Nanobody design against a bacterial pentapeptide repeat-containing protein

Target sequence: MEKMRLDGANLQRANFSYAIMQLVNLKGADLMLANLEGAHMHAANLQEANLMLANMQKINLLDADLSGANLQGANLSGAILIKAKFDGATWTDGRICAPGSIGKCL

Starting nanobody, numbered sequentially along the chain: QVQLVESGGGLVQAGDSLRLSCAASGLTSNDWLMGWFRQAPGREREFVASIDWSGEPTYGTDSVKGRFAISRDNAKNTMYLQMNSLKPEDTAVYYCAAVNRRLGRRGRLYWGQGTQVTVSS

Folding the sequences together gives this model.
């Protein structure tokens, strides 16, 4: 799955728990309710993705780009967010992340 | 306009059951997913369960799975959460939520006002 092009794909409810997905292109993908628990998504492109209600517990998002993604209702407990970009994302509580949101939603 | 109204919360003893209801209006198609979240004091809001129009459920954690059952009555636009074997750690405000699945990343979660569930030991 690493480096795979899945941009714009409909992946609702897909199970990627603990999957190896570094550098995957998921720009604009629909991952609502997907299970991403423990997935390895270092440097993945999740720009503008729909991650509403996704299980993202323990996900590794080191250096991932989530700019403009919708994270409403997602579970990020235990996630690794170091250097992850969240500019313009909709956070788990519905707030919009400010420019410069690196590793956290400002 | 989507509106969600929770009911059925209350104060109960450990081991008791409660049934929460969420009455919805404005859900005029089969594209709407409904769900329950909960938030204990000082904790982040946590996904409990969701159910689509076909009745397919998704549960948030193993500790909820097997004790809680989500259902929906599409004719009444009402979703339910049957909570059995309640524990003090289930104490939280429980929120009904809904989202139109056709809207993709532009979708919005609509929220109810919440209903308090308190489980005494």

All structures and changes in binding described here come from computation, and none has been measured.

1. How does the binder fare with p.Asn30Ser/p.Glu56Pro/p.Arg101Met, one replacement in each CDR? The set is predicted to be neutral, so the starting design remains the incumbent. Position 30 has no lasting contact either way. Pro56 gives up a salt bridge to target Arg13, while Met101 trades a hydrogen bond to target Gln12 for packing against Gln12 and Met32 and removes a positive charge near Arg13. These gains and losses may cancel.

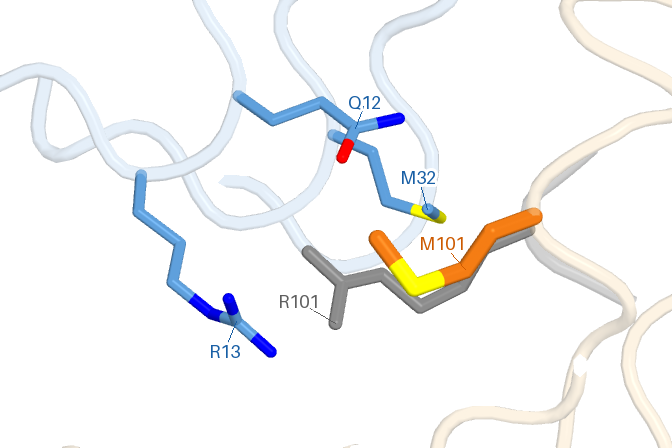
Replacement p.Arg101Met beside target Gln12, Arg13 and Met32, with the old side chain gray, the new one orange and target residues blue. These views use one predicted model apiece and draw its polar contacts as dashes; some don't hold up in repeat predictions, and the text doesn't count them.

2. What does p.Arg105Asn do in CDR3? It is predicted to be harmless, but is not adopted. Arginine's packing against target Glu48 and Asn50 goes, yet asparagine keeps the hydrogen bond to the Glu48 backbone and adds one to the backbone of target Gly68. A long, positive side chain appears dispensable here.

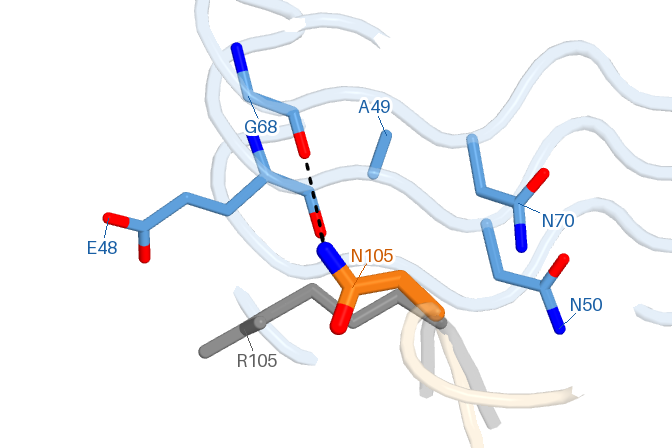
Replacement p.Arg105Asn among target Glu48, Asn50, Gly68 and Asn70.

3. What follows from p.Leu33Asn/p.Glu56Met/p.Arg101Tyr, spread over the three CDRs? This candidate ranks worse. In the incumbent, binder Leu33 rests against the target's own Leu33, Glu56 pairs with target Arg13, and Arg101 hydrogen-bonds to target Gln12. The candidate cannot be placed reliably on the target, so neither its contacts nor the responsible replacement can be identified.

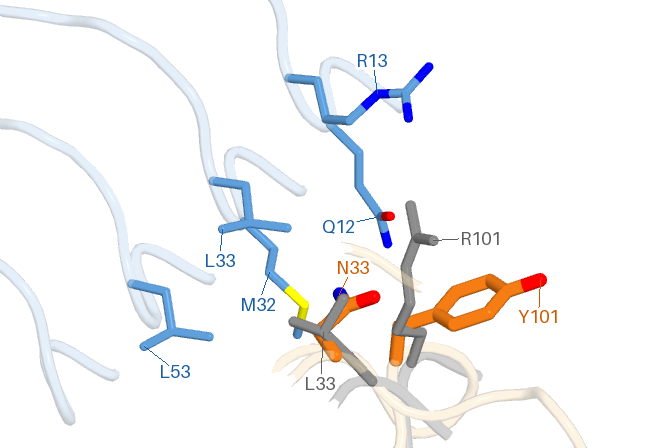
Replacements p.Arg101Tyr/p.Leu33Asn near target Gln12, Arg13, Met32 and Leu33.

4. How does CDR3 respond to p.Gly107Phe? The replacement is predicted to be severely damaging. The backbone of Gly107 hydrogen-bonds to target Asn70 and Gln72. No dependable binding mode emerges with phenylalanine, perhaps because a bulky ring prevents such a close approach or because the loop needs glycine's flexibility.

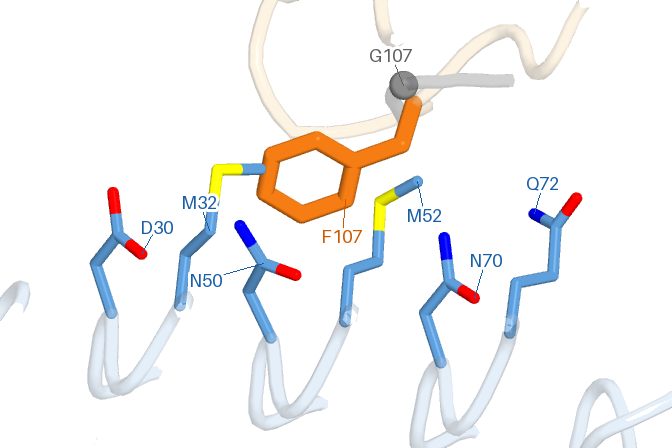
Replacement p.Gly107Phe, overlaid on the earlier design's pose, near target Met52, Asn70 and Gln72.

5. Does p.Val99Ile, also in CDR3, make a difference? It is predicted to impair binding. Val99 nestles against target Met32 and Met52, whereas the isoleucine candidate's placement is uncertain. Both side chains are hydrophobic and branched, which suggests that the site lacks room for the extra carbon.

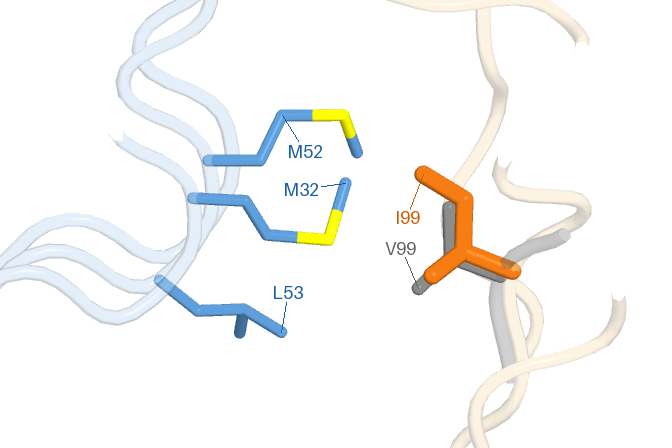
Replacement p.Val99Ile beside target Met32, Met52 and Leu53.

6. Where does the CDR3 combination p.Gly104Tyr/p.Arg108Ile/p.Leu109Ile rank? It ranks worse than the incumbent. Beforehand, the Gly104 backbone bonds to target Asn50, Arg108 only grazes target Met52 and Gln72, and Leu109 lies against that same pair. With no trustworthy model of the new complex, the contacts cannot explain the decline.

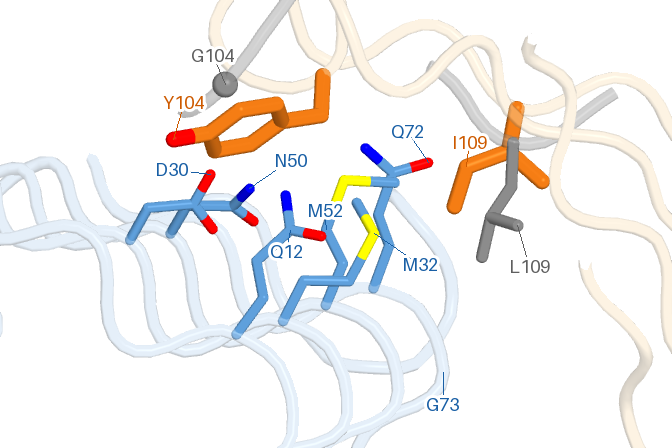
Replacements p.Gly104Tyr/p.Leu109Ile, overlaid on the earlier design's pose, near target Asp30, Asn50, Met52 and Gln72.

7. What is the effect of p.Leu33Phe/p.Arg105Leu/p.Arg108Trp in CDR1 and CDR3? Together they are predicted to be deleterious. Leucine cannot make the side-chain hydrogen bond that Arg105 offers the target's Glu48 backbone, and the other two replacements introduce large rings. Any of these could matter, since the new contacts are unresolved.

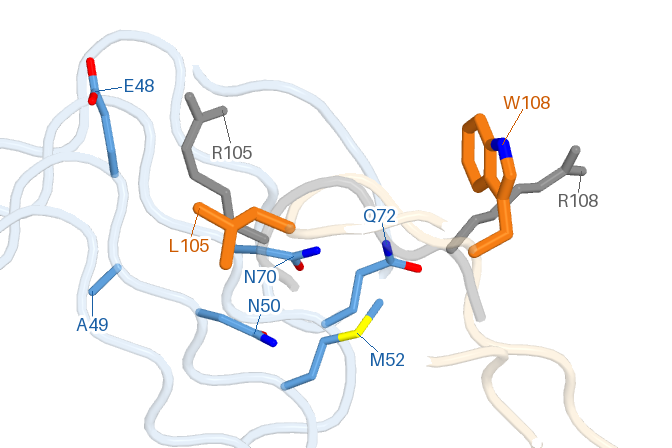
Replacements p.Arg105Leu/p.Arg108Trp near target Glu48, Asn50, Met52 and Gln72.

8. And p.Leu33Phe/p.Arg105Lys/p.Gly107Lys, in the same two loops? The prediction is that they are harmful. Lysine preserves the charge at 105, but the binder's leucine facing target Leu33 is enlarged, as is its glycine beside target Asn70 and Gln72. Losing that glycine is a plausible cause given candidate 4, though it is not isolated here and the pose is unreliable.

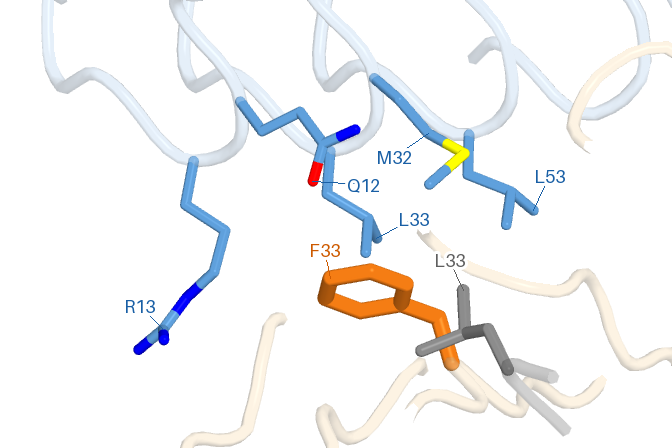
Replacement p.Leu33Phe near target Arg13, Met32, Leu33 and Leu53.

9. What happens with p.Ser50Asp in CDR2? It is predicted to improve binding, and this candidate becomes the incumbent. Serine merely brushes target Leu33, whereas aspartate forms a salt bridge with target Arg13. Binder Asp52 and Glu56 lose their bridges to that arginine and binder Leu33 loses its packing, while framework Glu44 gains contact with target Asn75 and Ser77. The placement of a negative charge seems to matter more than the number of bridges.

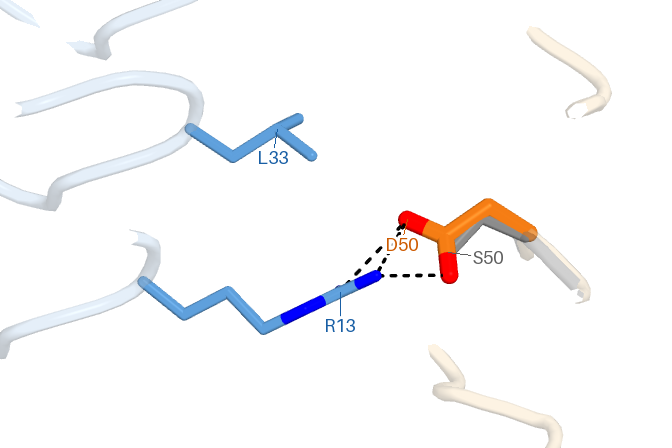
Replacement p.Ser50Asp beside target Arg13 and Leu33, with the old binder overlaid on the new pose.

10. How does p.Leu109Val in CDR3 compare? It ranks far better and is carried forward. Valine keeps leucine's packing against target Leu53 and Gln72 and the backbone hydrogen bond to Gln72, and also meets target Met52. Elsewhere, binder Leu33 settles against target Arg13 and Leu33, and the backbone of framework Arg45 bonds to target Asn75, although some other packing is lost. The shorter side chain may let the whole binder seat better.

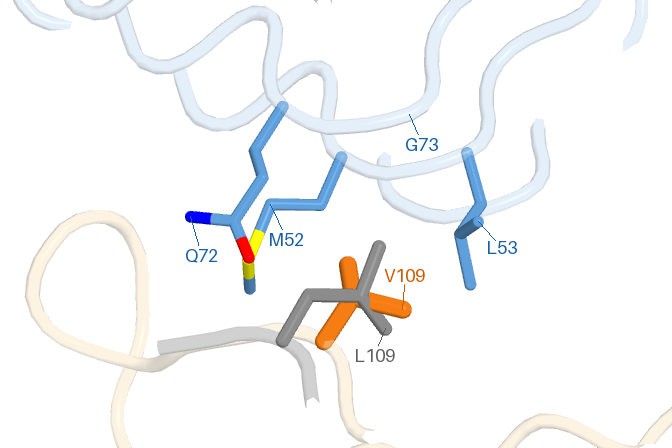
Replacement p.Leu109Val among target Met52, Leu53, Gln72 and Gly73.

11. What does p.Gly104Tyr do alone in CDR3? It is predicted to be strongly deleterious. The backbone hydrogen bond to target Asn50 survives, and tyrosine adds packing against target Asp30 and a hydrogen bond to the backbone of target Gly28. These extra contacts do not explain the result, though the loop may rely on a conformation that glycine adopts more easily.

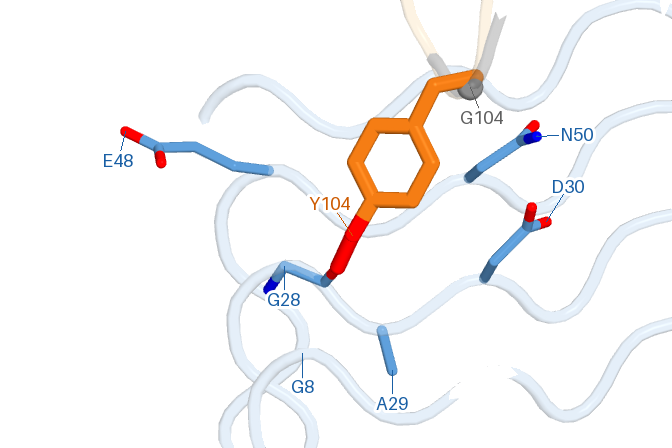
Replacement p.Gly104Tyr near target Gly28, Asp30 and Asn50.

12. How does p.Leu33Val/p.Asp50Arg/p.Pro57Glu fare across CDR1 and CDR2? This candidate ranks far worse. Val33 and Arg50 still touch target Leu33, but both positions lose target Arg13, and Glu57 finds no stable partner. Binder Glu56 regains its salt bridge to Arg13, yet hydrogen bonds from binder Glu56 and Thr58 to that residue disappear. Reversing the charge at 50 is a likely contributor, although the three replacements cannot be separated.

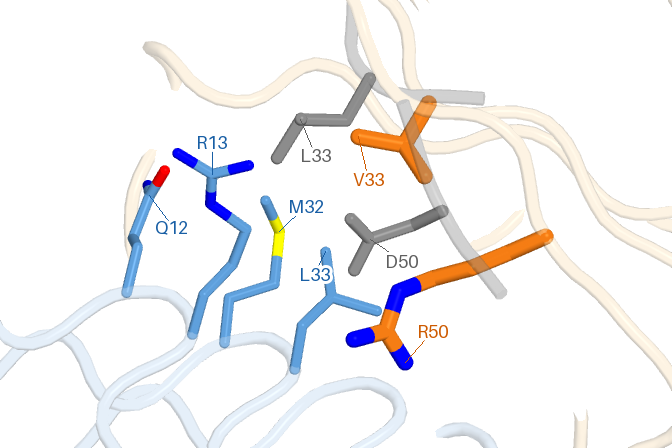
Replacements p.Leu33Val/p.Asp50Arg near target Gln12, Arg13, Met32 and Leu33.

13. What comes of p.Arg105Asp in CDR3? Binding is predicted to be greatly impaired. Aspartate loses the hydrogen bond to the target's Glu48 backbone and scarcely reaches target Asn50 and Asn70. Binder Gly107 also loses its bond to Asn70, and Val109 its contact with target Met52. Unlike arginine or asparagine, a charged aspartate side chain cannot donate a hydrogen bond, and it may also be repelled by Glu48.

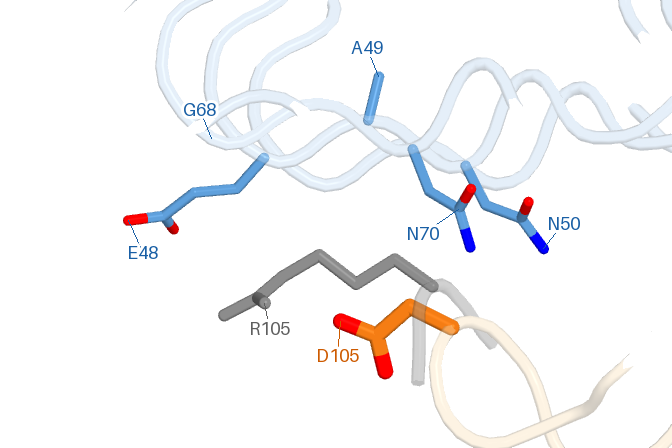
Replacement p.Arg105Asp near target Glu48, Asn50 and Asn70.

14. What about p.Arg105Asn/p.Arg108Gln/p.Val109Pro, all in CDR3? The combination is predicted to be beneficial and becomes the incumbent. Asn105 hydrogen-bonds to the backbones of target Glu48, Ala49 and Gly68, while Gln108 stays as peripheral as arginine. Pro109 still lies against target Leu53 and Gln72, but loses target Met52 and the backbone bond to Gln72. The asparagine's bonds or a stiffer loop may help, but no single replacement can be credited, and Asn105 alone is neutral in candidate 2.

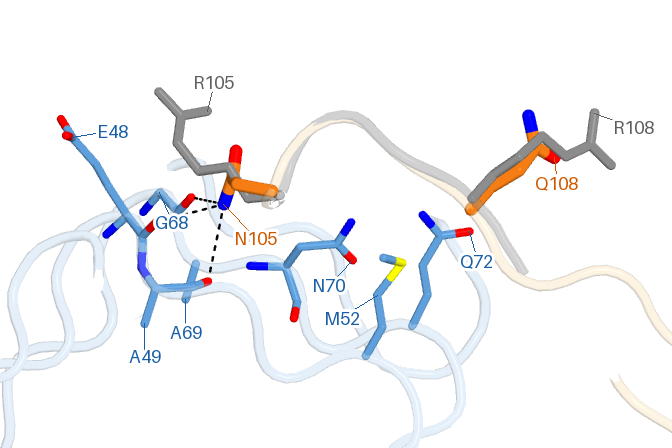
Replacements p.Arg105Asn/p.Arg108Gln near target Glu48, Ala49, Met52, Gly68 and Gln72.

15. Does p.Pro57Ala in CDR2 change anything? It is predicted to be tolerated without benefit, so the incumbent stays. Proline and alanine both make only glancing contact with target Arg13, which probably explains the indifference.

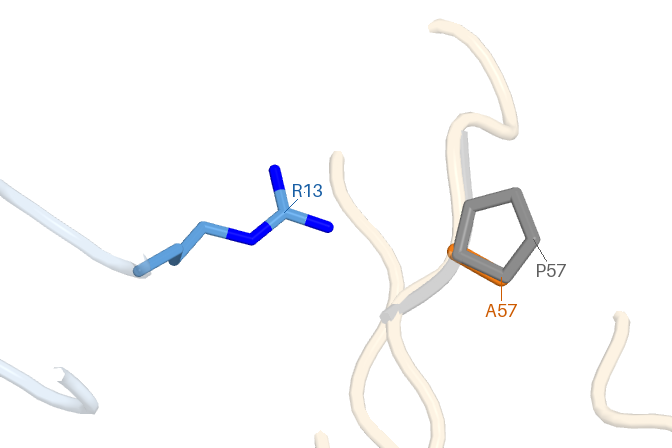
Replacement p.Pro57Ala beside target Arg13.

16. How does CDR3 take p.Asn105Tyr? The replacement is predicted to be harmful. Tyrosine leans on target Asn50 and keeps the main-chain bond to target Asn70, but forfeits the hydrogen bonds to the backbones of target Glu48, Ala49 and Gly68. The ring's packing apparently does not compensate.

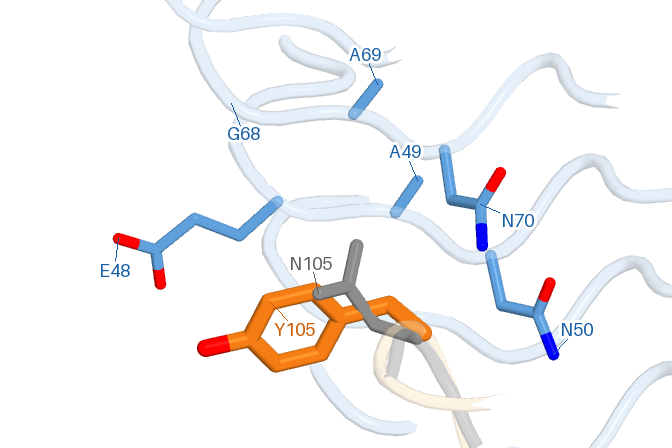
Replacement p.Asn105Tyr among target Glu48, Ala49, Asn50, Gly68 and Asn70.

The best design overall is candidate 14, which carries p.Ser50Asp/p.Arg105Asn/p.Arg108Gln/p.Leu109Pro relative to the start. It ranks far better than the starting nanobody, and its interface is predicted with confidence.

Final sequence: QVQLVESGGGLVQAGDSLRLSCAASGLTSNDWLMGWFRQAPGREREFVADIDWSGEPTYGTDSVKGRFAISRDNAKNTMYLQMNSLKPEDTAVYYCAAVNRRLGNRGQPYWGQGTQVTVSS

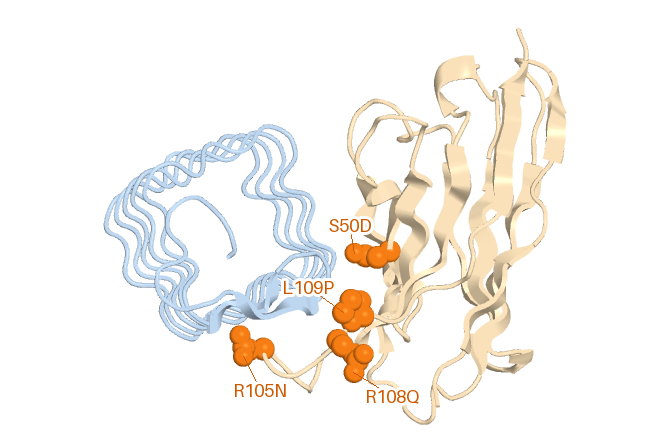
The whole final complex, with the target pale blue, the binder pale orange and side chains that differ from the start as orange spheres.

The predictions favor a binder that meets target Arg13 with acidic CDR2 side chains, especially Asp50, supported by Asp52 and by hydrogen bonds from Thr58 and the Glu56 backbone. The target's hydrophobic Met32, Leu33, Met52 and Leu53 are covered by binder Leu33, Val99 and Pro109, with framework Phe37, Phe47 and Trp111. Compact side chains do best in the CDR3 part of this patch: valine at 99, and at 109 either valine or, alongside Asn105 and Gln108, proline.

They also favor glycine at binder positions 104 and 107, whose backbones bond to target Asn50 and Asn70, and a donor at 105, such as asparagine or arginine, that reaches the target's Glu48 backbone. Binder positions 57 and 108 contribute little direct contact. The predictions argue against bulky replacements for either glycine, isoleucine at 99, aspartate or tyrosine at 105 and, probably, a positive charge at 50.